Q: How does an antibody grip a surface where exposed methionine and phenylalanine sit beside positive charges and polar loops? The target is the ubiquitin-like domain of rice phosphatidylinositol 4-kinase gamma 4.

Target sequence: IVIFLAMPGVAPMPMRVLHSDSVASVKLRIQQFKGFVTTKQRLVFSGHELSLNNSHVRDYGLTDGNVLHLVVR

Starting antibody Fv: VH: EVQLVQSGAEVKKPGESLKISCKGSGYSLRYASIGWVRQMPGKGLEWMGIIDFSDSDTRYSPSFQGQVTISADKSITTAYLQWSSLKASDTAMYYCARMTMLDPGMYWGQGTLVTVSS VL: DIVMTQTPLSSPVTLGQPASISCRSSQSLQHSYAPPFLSWLQQRPGQPPRLLIYDVSNRASGVPDRFSGSGAGTDFTLKISRVEAEDVGVYYCMQSTFNPTTFGGGTKVEIK

Predicted structure:
């Protein structure tokens, strides 16, 4: 699926996520591209934080075209 | 098809400035990051830094911080690598590489040979 | 910075025979619940680098299946099952798990 990563002050960036990708994998790819340390990343969808790094991103109900919000603490 | 076209080879003297370019097709760079890689003659690859085309966010490898400037012009889908004062040790092949979070591919320009000699 | 050490430095191979290239990182690239961001690049003589393998074992588009990657932790391997003349060049491992991206020193594959 393609989701849109929303970061403060930046236009949403599209990101391809496989249903088998873990939350940890997504955070690490964001670290690779934007430099934010994975432990400082907070990903939020529909008011719920993706807090379980071993969960698949799809397990939080993300579908194609959805927006995933990134907050860096 | 992703294409990155780099500016032509340069022959310069120490102390001169230089700005080389890496131009892509407009669709291929919209959400892309461009990395710059140095290859000194007969040597391996060195990561210099990266720029995100969407917001011009730029990050440098520590050994290149303050040595070069990476920039972009989104209106012409072009990234730049720039020196304010070249040294003979800057003689190398410089590659740009395109990456996105949309696909695992990594696409390389043809390289720009920079020769700095007195 | 993560140091990537490649062996051998040079690998002369008879056409049609296998080749194996090793890459070791100075610290584990393994992280919980995600693959290491370890890639293999090929640089043919006079050409820019080209992506062969990403995320340890996935072949990039258009890469023949005679190329395979494996490994975990600090130890990674690229194998060419049957070397062809067009496989001559220098191969680099590249890690992106930790910033900055770093490369191995390269392994030259040549036909003997």
């Amino acid at each position: 699926i393609v989701i849109f990563l929303a970061m403060p002050g930046v236009a949403p960036m599209p990101m391809r996520v496989l249903h088998s990708d873990s939350v940890a994998s997504v955070k690490l790819r964001i670290q690779q591209f934007k430099g934010f340390v994975t432990t400082k990343q907070r990903l939020v969808f529909s008011g719920h934080e993706l807090s379980l790094n071993n969960s698949h991103v799809r397990d939080y109900g993300l579908t194609d075209g959805n927006v995933l919000h990134l907050v860096v603490r | 098809e992703v294409q990155l076209v780099q500016s032509g080879a340069e022959v310069k003297k120490p102390g001169e400035s230089l700005k080389i370019s890496c131009k892509g097709s407009g669709y291929s760079l919209r959400y892309a990051s461009i990395g710059w890689v140095r290859q000194m003659p007969g040597k391996g690859l060195e990561w210099m830094g990266i720029i995100d085309f969407s917001d011009s966010d730029t990050r440098y490898s520590p050994s290149f911080q303050g040595q070069v400037t990476i920039s972009a012009d989104k209106s012409i889908t072009t990234a730049y690598l720039q020196w304010s004062s070249l040294k003979a040790s800057d003689t190398a092949m410089y590659y740009c590489a395109r990456m996105t979070m949309l696909d695992p591919g990594m696409y390389w320009g043809q390289g720009t040979l920079v020769t700095v000699s007195s | 910075d993560i140091v990537m050490t490649q062996t051998p430095l040079s690998s002369p191979v008879t056409l049609g025979q296998p080749a194996s290239i090793s890459c070791r990182s100075s610290q584990s690239l393994q992280h919980s619940y995600a693959p290491p961001f370890l890639s293999w690049l090929q640089q043919r003589p006079g050409q820019p680098p080209r992506l062969l393998i990403y995320d340890v074992s996935n072949r990039a588009s258009g890469v023949p299946d005679r190329f395979s990657g494996s490994g975990a932790g600090t130890d990674f391997t690229l194998k060419i099952s049957r070397v062809e003349a067009e496989d001559v060049g220098v191969y680099y491992c590249m890690q992106s798990t930790f910033n900055p991206t770093t490369f191995g020193g390269g392994t030259k594959v040549e036909i003997k």

A: It has to cover the greasy patches while leaving polar groups with partners or water. All structures and binding outcomes here are computed predictions, not measurements. Numbering is sequential along each chain. Antibody residues are marked heavy or light, and unmarked residues belong to the target.

Q: Taking the start as the working design, is weaker binding predicted with heavy D55→T?

A: No, comparable binding is expected. In CDR-H2, the aspartate rests against V10 and forms a salt bridge with K34. Threonine only grazes V10, and the bridge from heavy D57 to K34 also disappears. These charge pairs appear dispensable here, but the replacement is not kept.

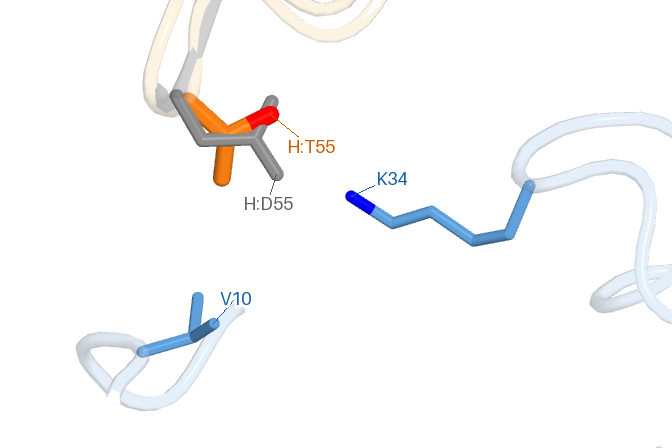
Heavy D55→T beside target V10 and K34, with the old side chain gray, the new one orange and target residues blue. Dashes in these pictures mark polar contacts in a single prediction; a bond that most other predictions lack is treated as absent in the text.

Q: Do heavy Y31→F and light P35→I together represent an improvement?

A: No, predicted binding is neither better nor worse. Either aromatic ring lies against P14, and isoleucine, like the proline, scarcely reaches S25. The light chain gains contacts with T38 and L28 but loses a hydrogen bond to Q31. The working design stays.

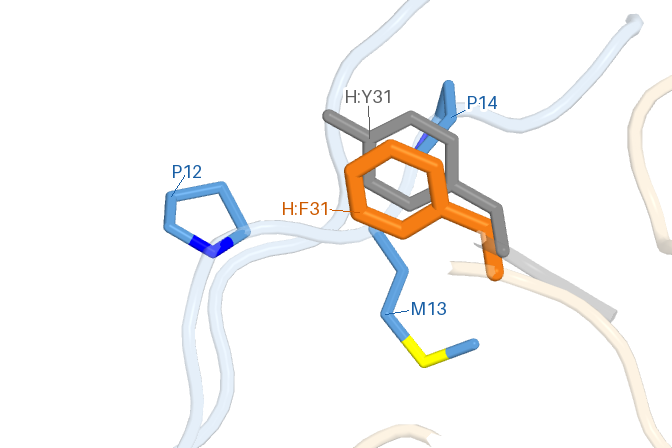
Heavy Y31→F beside target P12, M13 and P14.

Q: Weaker or stronger: the binder with heavy D55→Y?

A: Much weaker, by prediction. The aspartate contacts V10 and K34, but the tyrosine variant has no reliable placement on the target to compare. A large ring may crowd this spot, though that is only an inference.

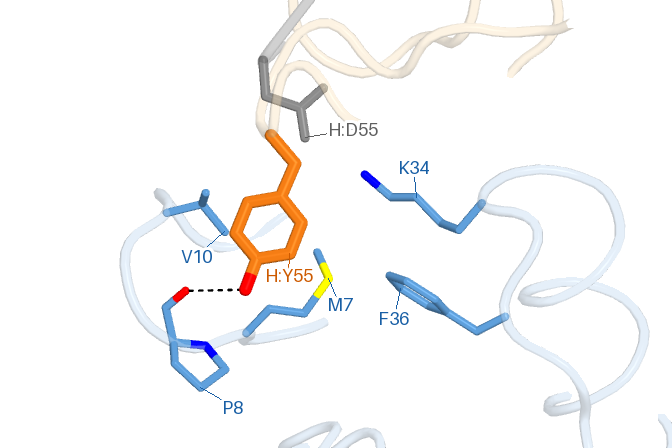
Heavy D55→Y near target V10, K34 and F36.

Q: Does heavy M101→V bring about stronger predicted binding?

A: No, modelled binding weakens sharply. This CDR-H3 methionine reaches among M13, M15, R29 and F33 while its backbone hydrogen-bonds to that of R16. The valine complex is too uncertain to read. Plausibly, a short, branched side chain cannot fill the space that flexible methionine occupies.

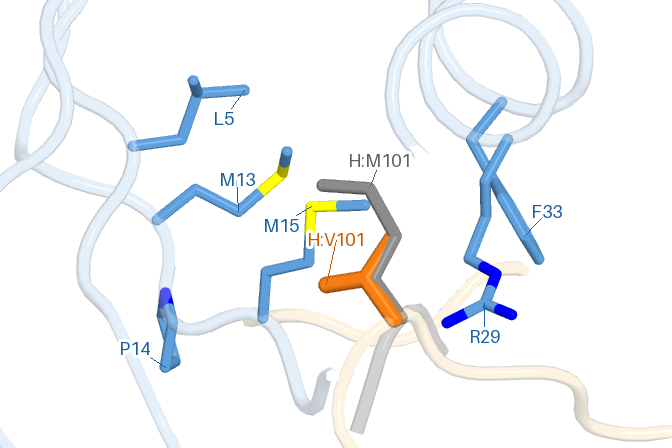
Heavy M101→V among target M13, M15, R29 and F33.

Q: Would one expect light Y33→N to bind less well?

A: No, one would expect better binding, and this becomes the working design. In CDR-L1, tyrosine leans on N53 and N54, with a backbone hydrogen bond to S22. Asparagine retains the N54 contact. The contacts alone do not explain the gain, although a smaller residue may settle more easily against these polar loops.

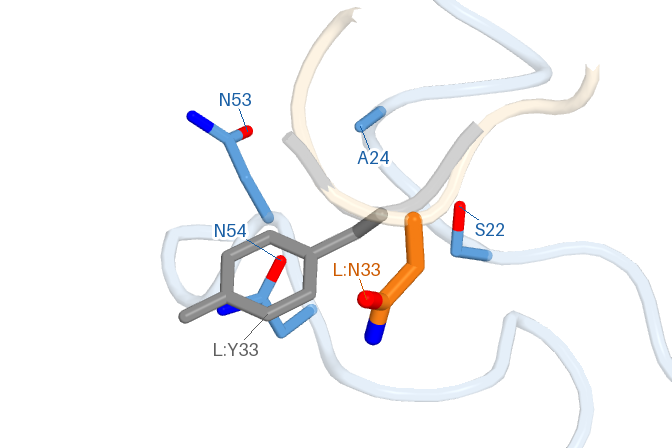
Light Y33→N beside target S22, N53 and N54.

Q: Is heavy D52→L an improvement on that?

A: No, a predicted regression. The aspartate forms a salt bridge with K34, whereas leucine makes nonpolar contact with M13, F33 and K34. The bridge between light D55 and R29 also goes. The extra packing apparently fails to repay the lost charge pairing.

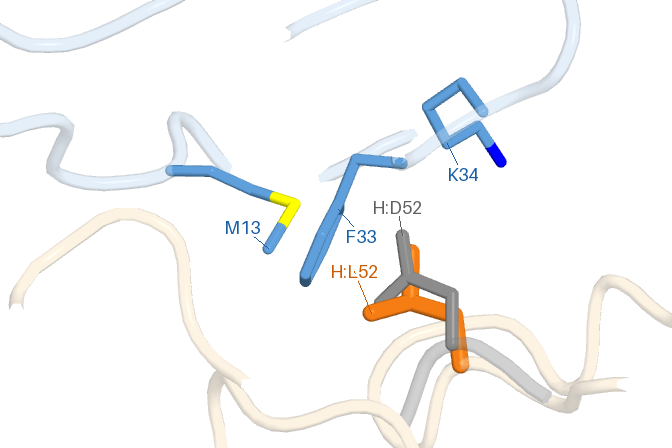
Heavy D52→L beside target M13, F33 and K34.

Q: Weaker or stronger with heavy D55→E?

A: Weaker, in the prediction. Glutamate still touches V10 but loses the salt bridge to K34, as does heavy D57, while heavy S54 gains a hydrogen bond to that lysine. Since threonine is tolerated and tyrosine is not, compactness seems to matter more here than charge.

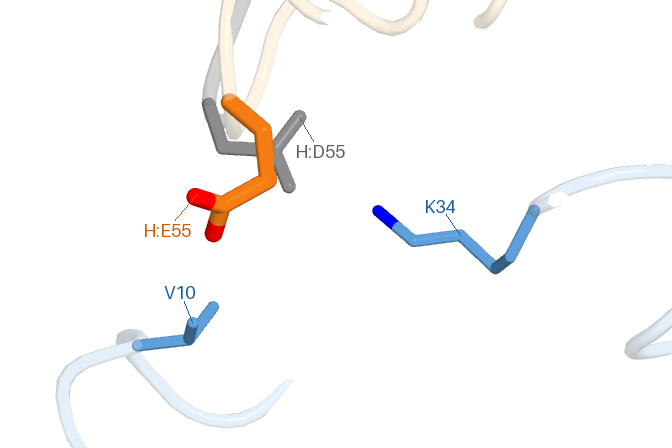
Heavy D55→E beside target V10 and K34.

Q: Is light A34→L expected to strengthen binding?

A: No, predicted binding falls steeply. Alanine sits against A24 and S25 on the target's helix, and no dependable bound arrangement emerges with leucine. Such a close approach may leave room for little more than a methyl group.

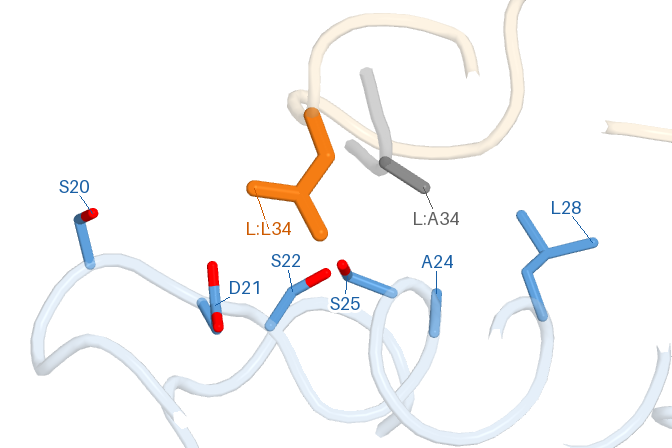
Light A34→L, laid onto the earlier design's pose, near target A24, S25 and L28.

Q: Is weaker binding predicted for a step combining heavy S33→L and light S32→E?

A: No, better binding is expected, and both are carried forward. Leucine offers the target's F33 a larger nonpolar partner than serine does. On the light chain, serine hardly meets A24 and N54, whereas glutamate lies against A24 and N53 and hydrogen-bonds to the latter. Light H31 also gains a hydrogen bond to T38. Neither replacement can take the credit alone.

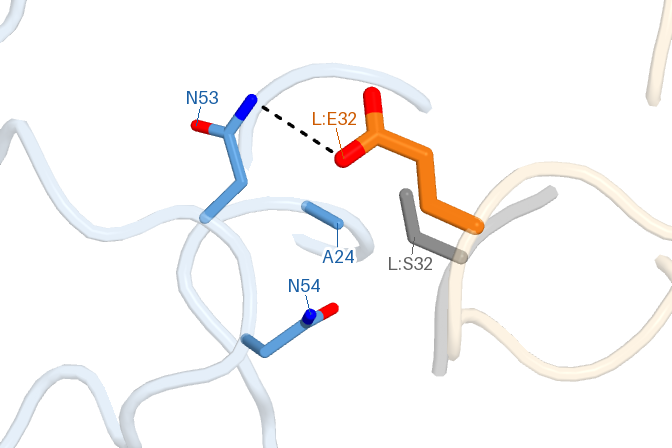
Light S32→E beside target A24, N53 and N54.

Q: Does heavy M99→W improve on this working design?

A: No, a large regression is predicted. Both side chains contact F33. Elsewhere, light S96 gains a hydrogen bond to Q32, and light D55 loses its bridge to R29. The rigid indole may shift the fit, but these contacts hardly explain so large a drop.

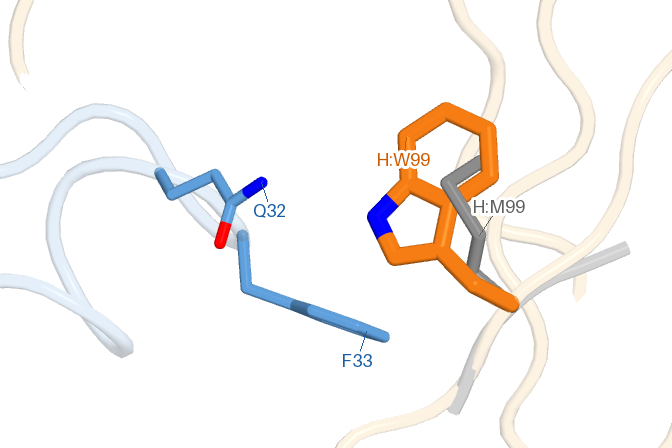
Heavy M99→W beside target Q32 and F33.

Q: Weaker or stronger: the binder with heavy R59→M?

A: Weaker, as modelled. Arginine hydrogen-bonds to the backbone of Q32 and F33 near the helix's end. Methionine preserves its packing with K34 and G35 and touches F33, but cannot donate hydrogen bonds, which probably accounts for the loss.

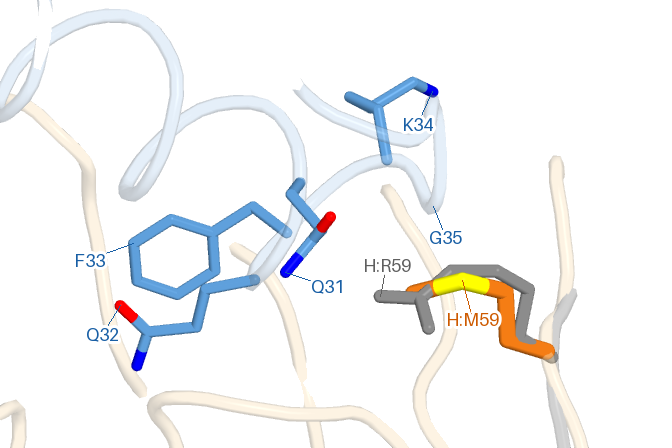
Heavy R59→M beside target Q32, F33, K34 and G35.

Q: Does light N33→D bring about stronger modelled binding?

A: No, predicted binding matches the working design, so asparagine stays. In the current complex it hydrogen-bonds to S22 and the backbone of N54. Aspartate loses those bonds but still touches N54 and bonds to it through its own backbone, suggesting that the side-chain amide is not essential.

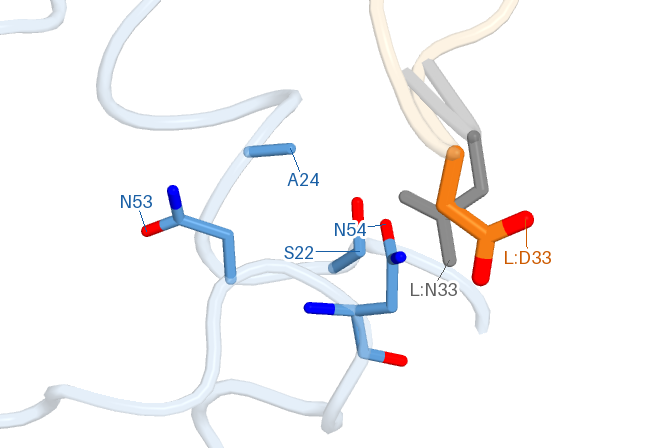
Light N33→D beside target S22, N53 and N54.

Q: Would one expect heavy L33→F to bind less well?

A: No, better binding is expected, and the replacement is kept. Leucine touches only the target's F33, while phenylalanine also reaches M13 and K34. The broader ring probably covers this hydrophobic patch more fully, outweighing the loss of the bond from light H31 to T38.

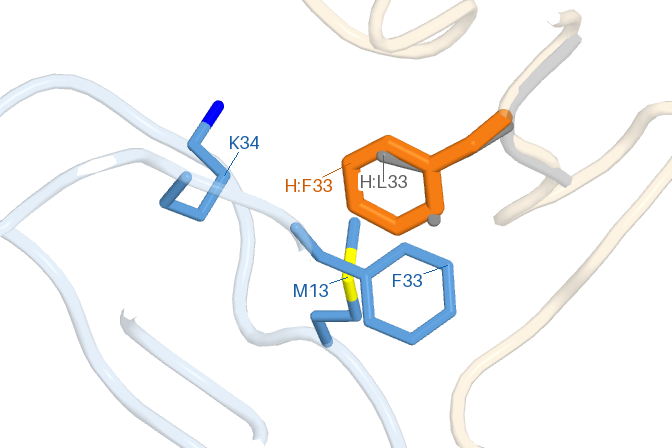
Heavy L33→F beside target M13, F33 and K34.

Q: Does light N33→L represent an improvement?

A: No, computed binding is about the same, and asparagine remains. Leucine gives up the side-chain hydrogen bonds to S22 and N54, but rests against both and bonds to them through its backbone. This position appears to accept medium-sized residues of quite different polarity.

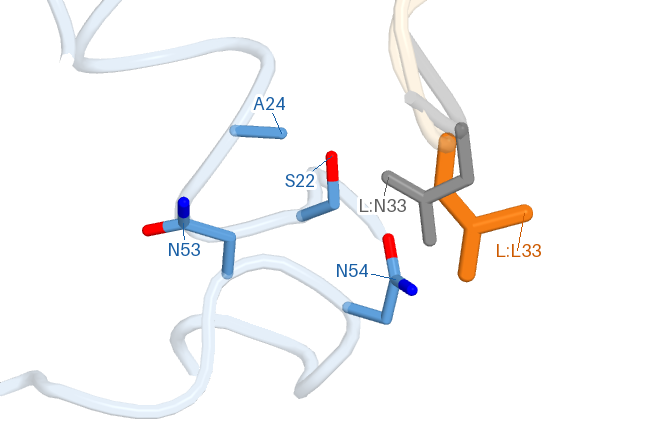
Light N33→L beside target S22, N53 and N54.

Q: Weaker or stronger with heavy Y31→F and light F98→Y together?

A: Neither, by prediction, so the pair is not adopted. The heavy-chain ring meets P14 with or without its hydroxyl, and either light-chain ring merely brushes Q31. Neither hydroxyl seems to find a partner on the target.

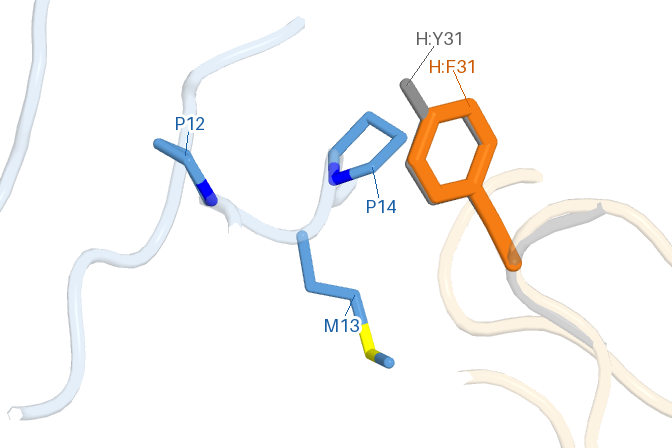
Heavy Y31→F near target P12, M13 and P14.

Q: Is light A34→W expected to give stronger binding?

A: No, predicted binding weakens. Tryptophan trades alanine's contact with S25 for one with L28, and neighboring light N33 loses its hydrogen bonds to S22 and N54. Bulk probably displaces the loop, although size alone does not explain why leucine's earlier penalty is larger.

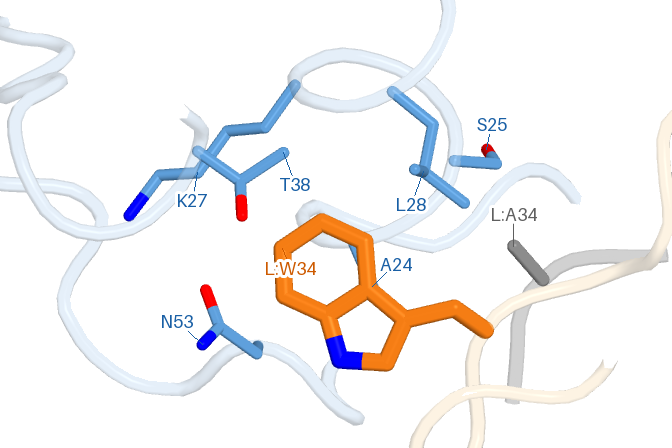
Light A34→W near target A24, S25 and L28.

Q: Which design ranks best overall?

A: The one carrying heavy S33→F, light S32→E and light Y33→N, which is predicted to bind far better than the start.

Its sequence: VH: EVQLVQSGAEVKKPGESLKISCKGSGYSLRYAFIGWVRQMPGKGLEWMGIIDFSDSDTRYSPSFQGQVTISADKSITTAYLQWSSLKASDTAMYYCARMTMLDPGMYWGQGTLVTVSS VL: DIVMTQTPLSSPVTLGQPASISCRSSQSLQHENAPPFLSWLQQRPGQPPRLLIYDVSNRASGVPDRFSGSGAGTDFTLKISRVEAEDVGVYYCMQSTFNPTTFGGGTKVEIK

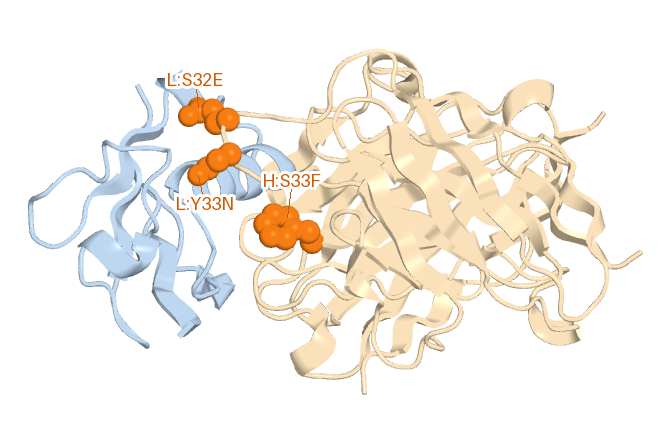
The whole final complex, with the target pale blue, the binder pale orange and the side chains that differ from the start as orange spheres.

Q: What does this target want from a binder?

A: The predictions favor fitted hydrophobic cover over M13, M15 and F33: an aromatic ring at heavy 33 and flexible methionines at heavy 99 and 101, with heavy L102 alongside and a ring at heavy 31 against P14. Around that patch, they favor heavy D52 pairing with K34, heavy R59 donating hydrogen bonds to the helix backbone, and a compact residue, not necessarily charged, at heavy 55.

On the light chain, they favor alanine at light 34 and a medium-sized residue over tyrosine at light 33. Light E32 reaches N53, though its separate contribution is unknown. The things to avoid are added bulk at heavy 55, heavy 99 or light 34, a short branched residue at heavy 101, and nonpolar replacements for heavy D52 or heavy R59.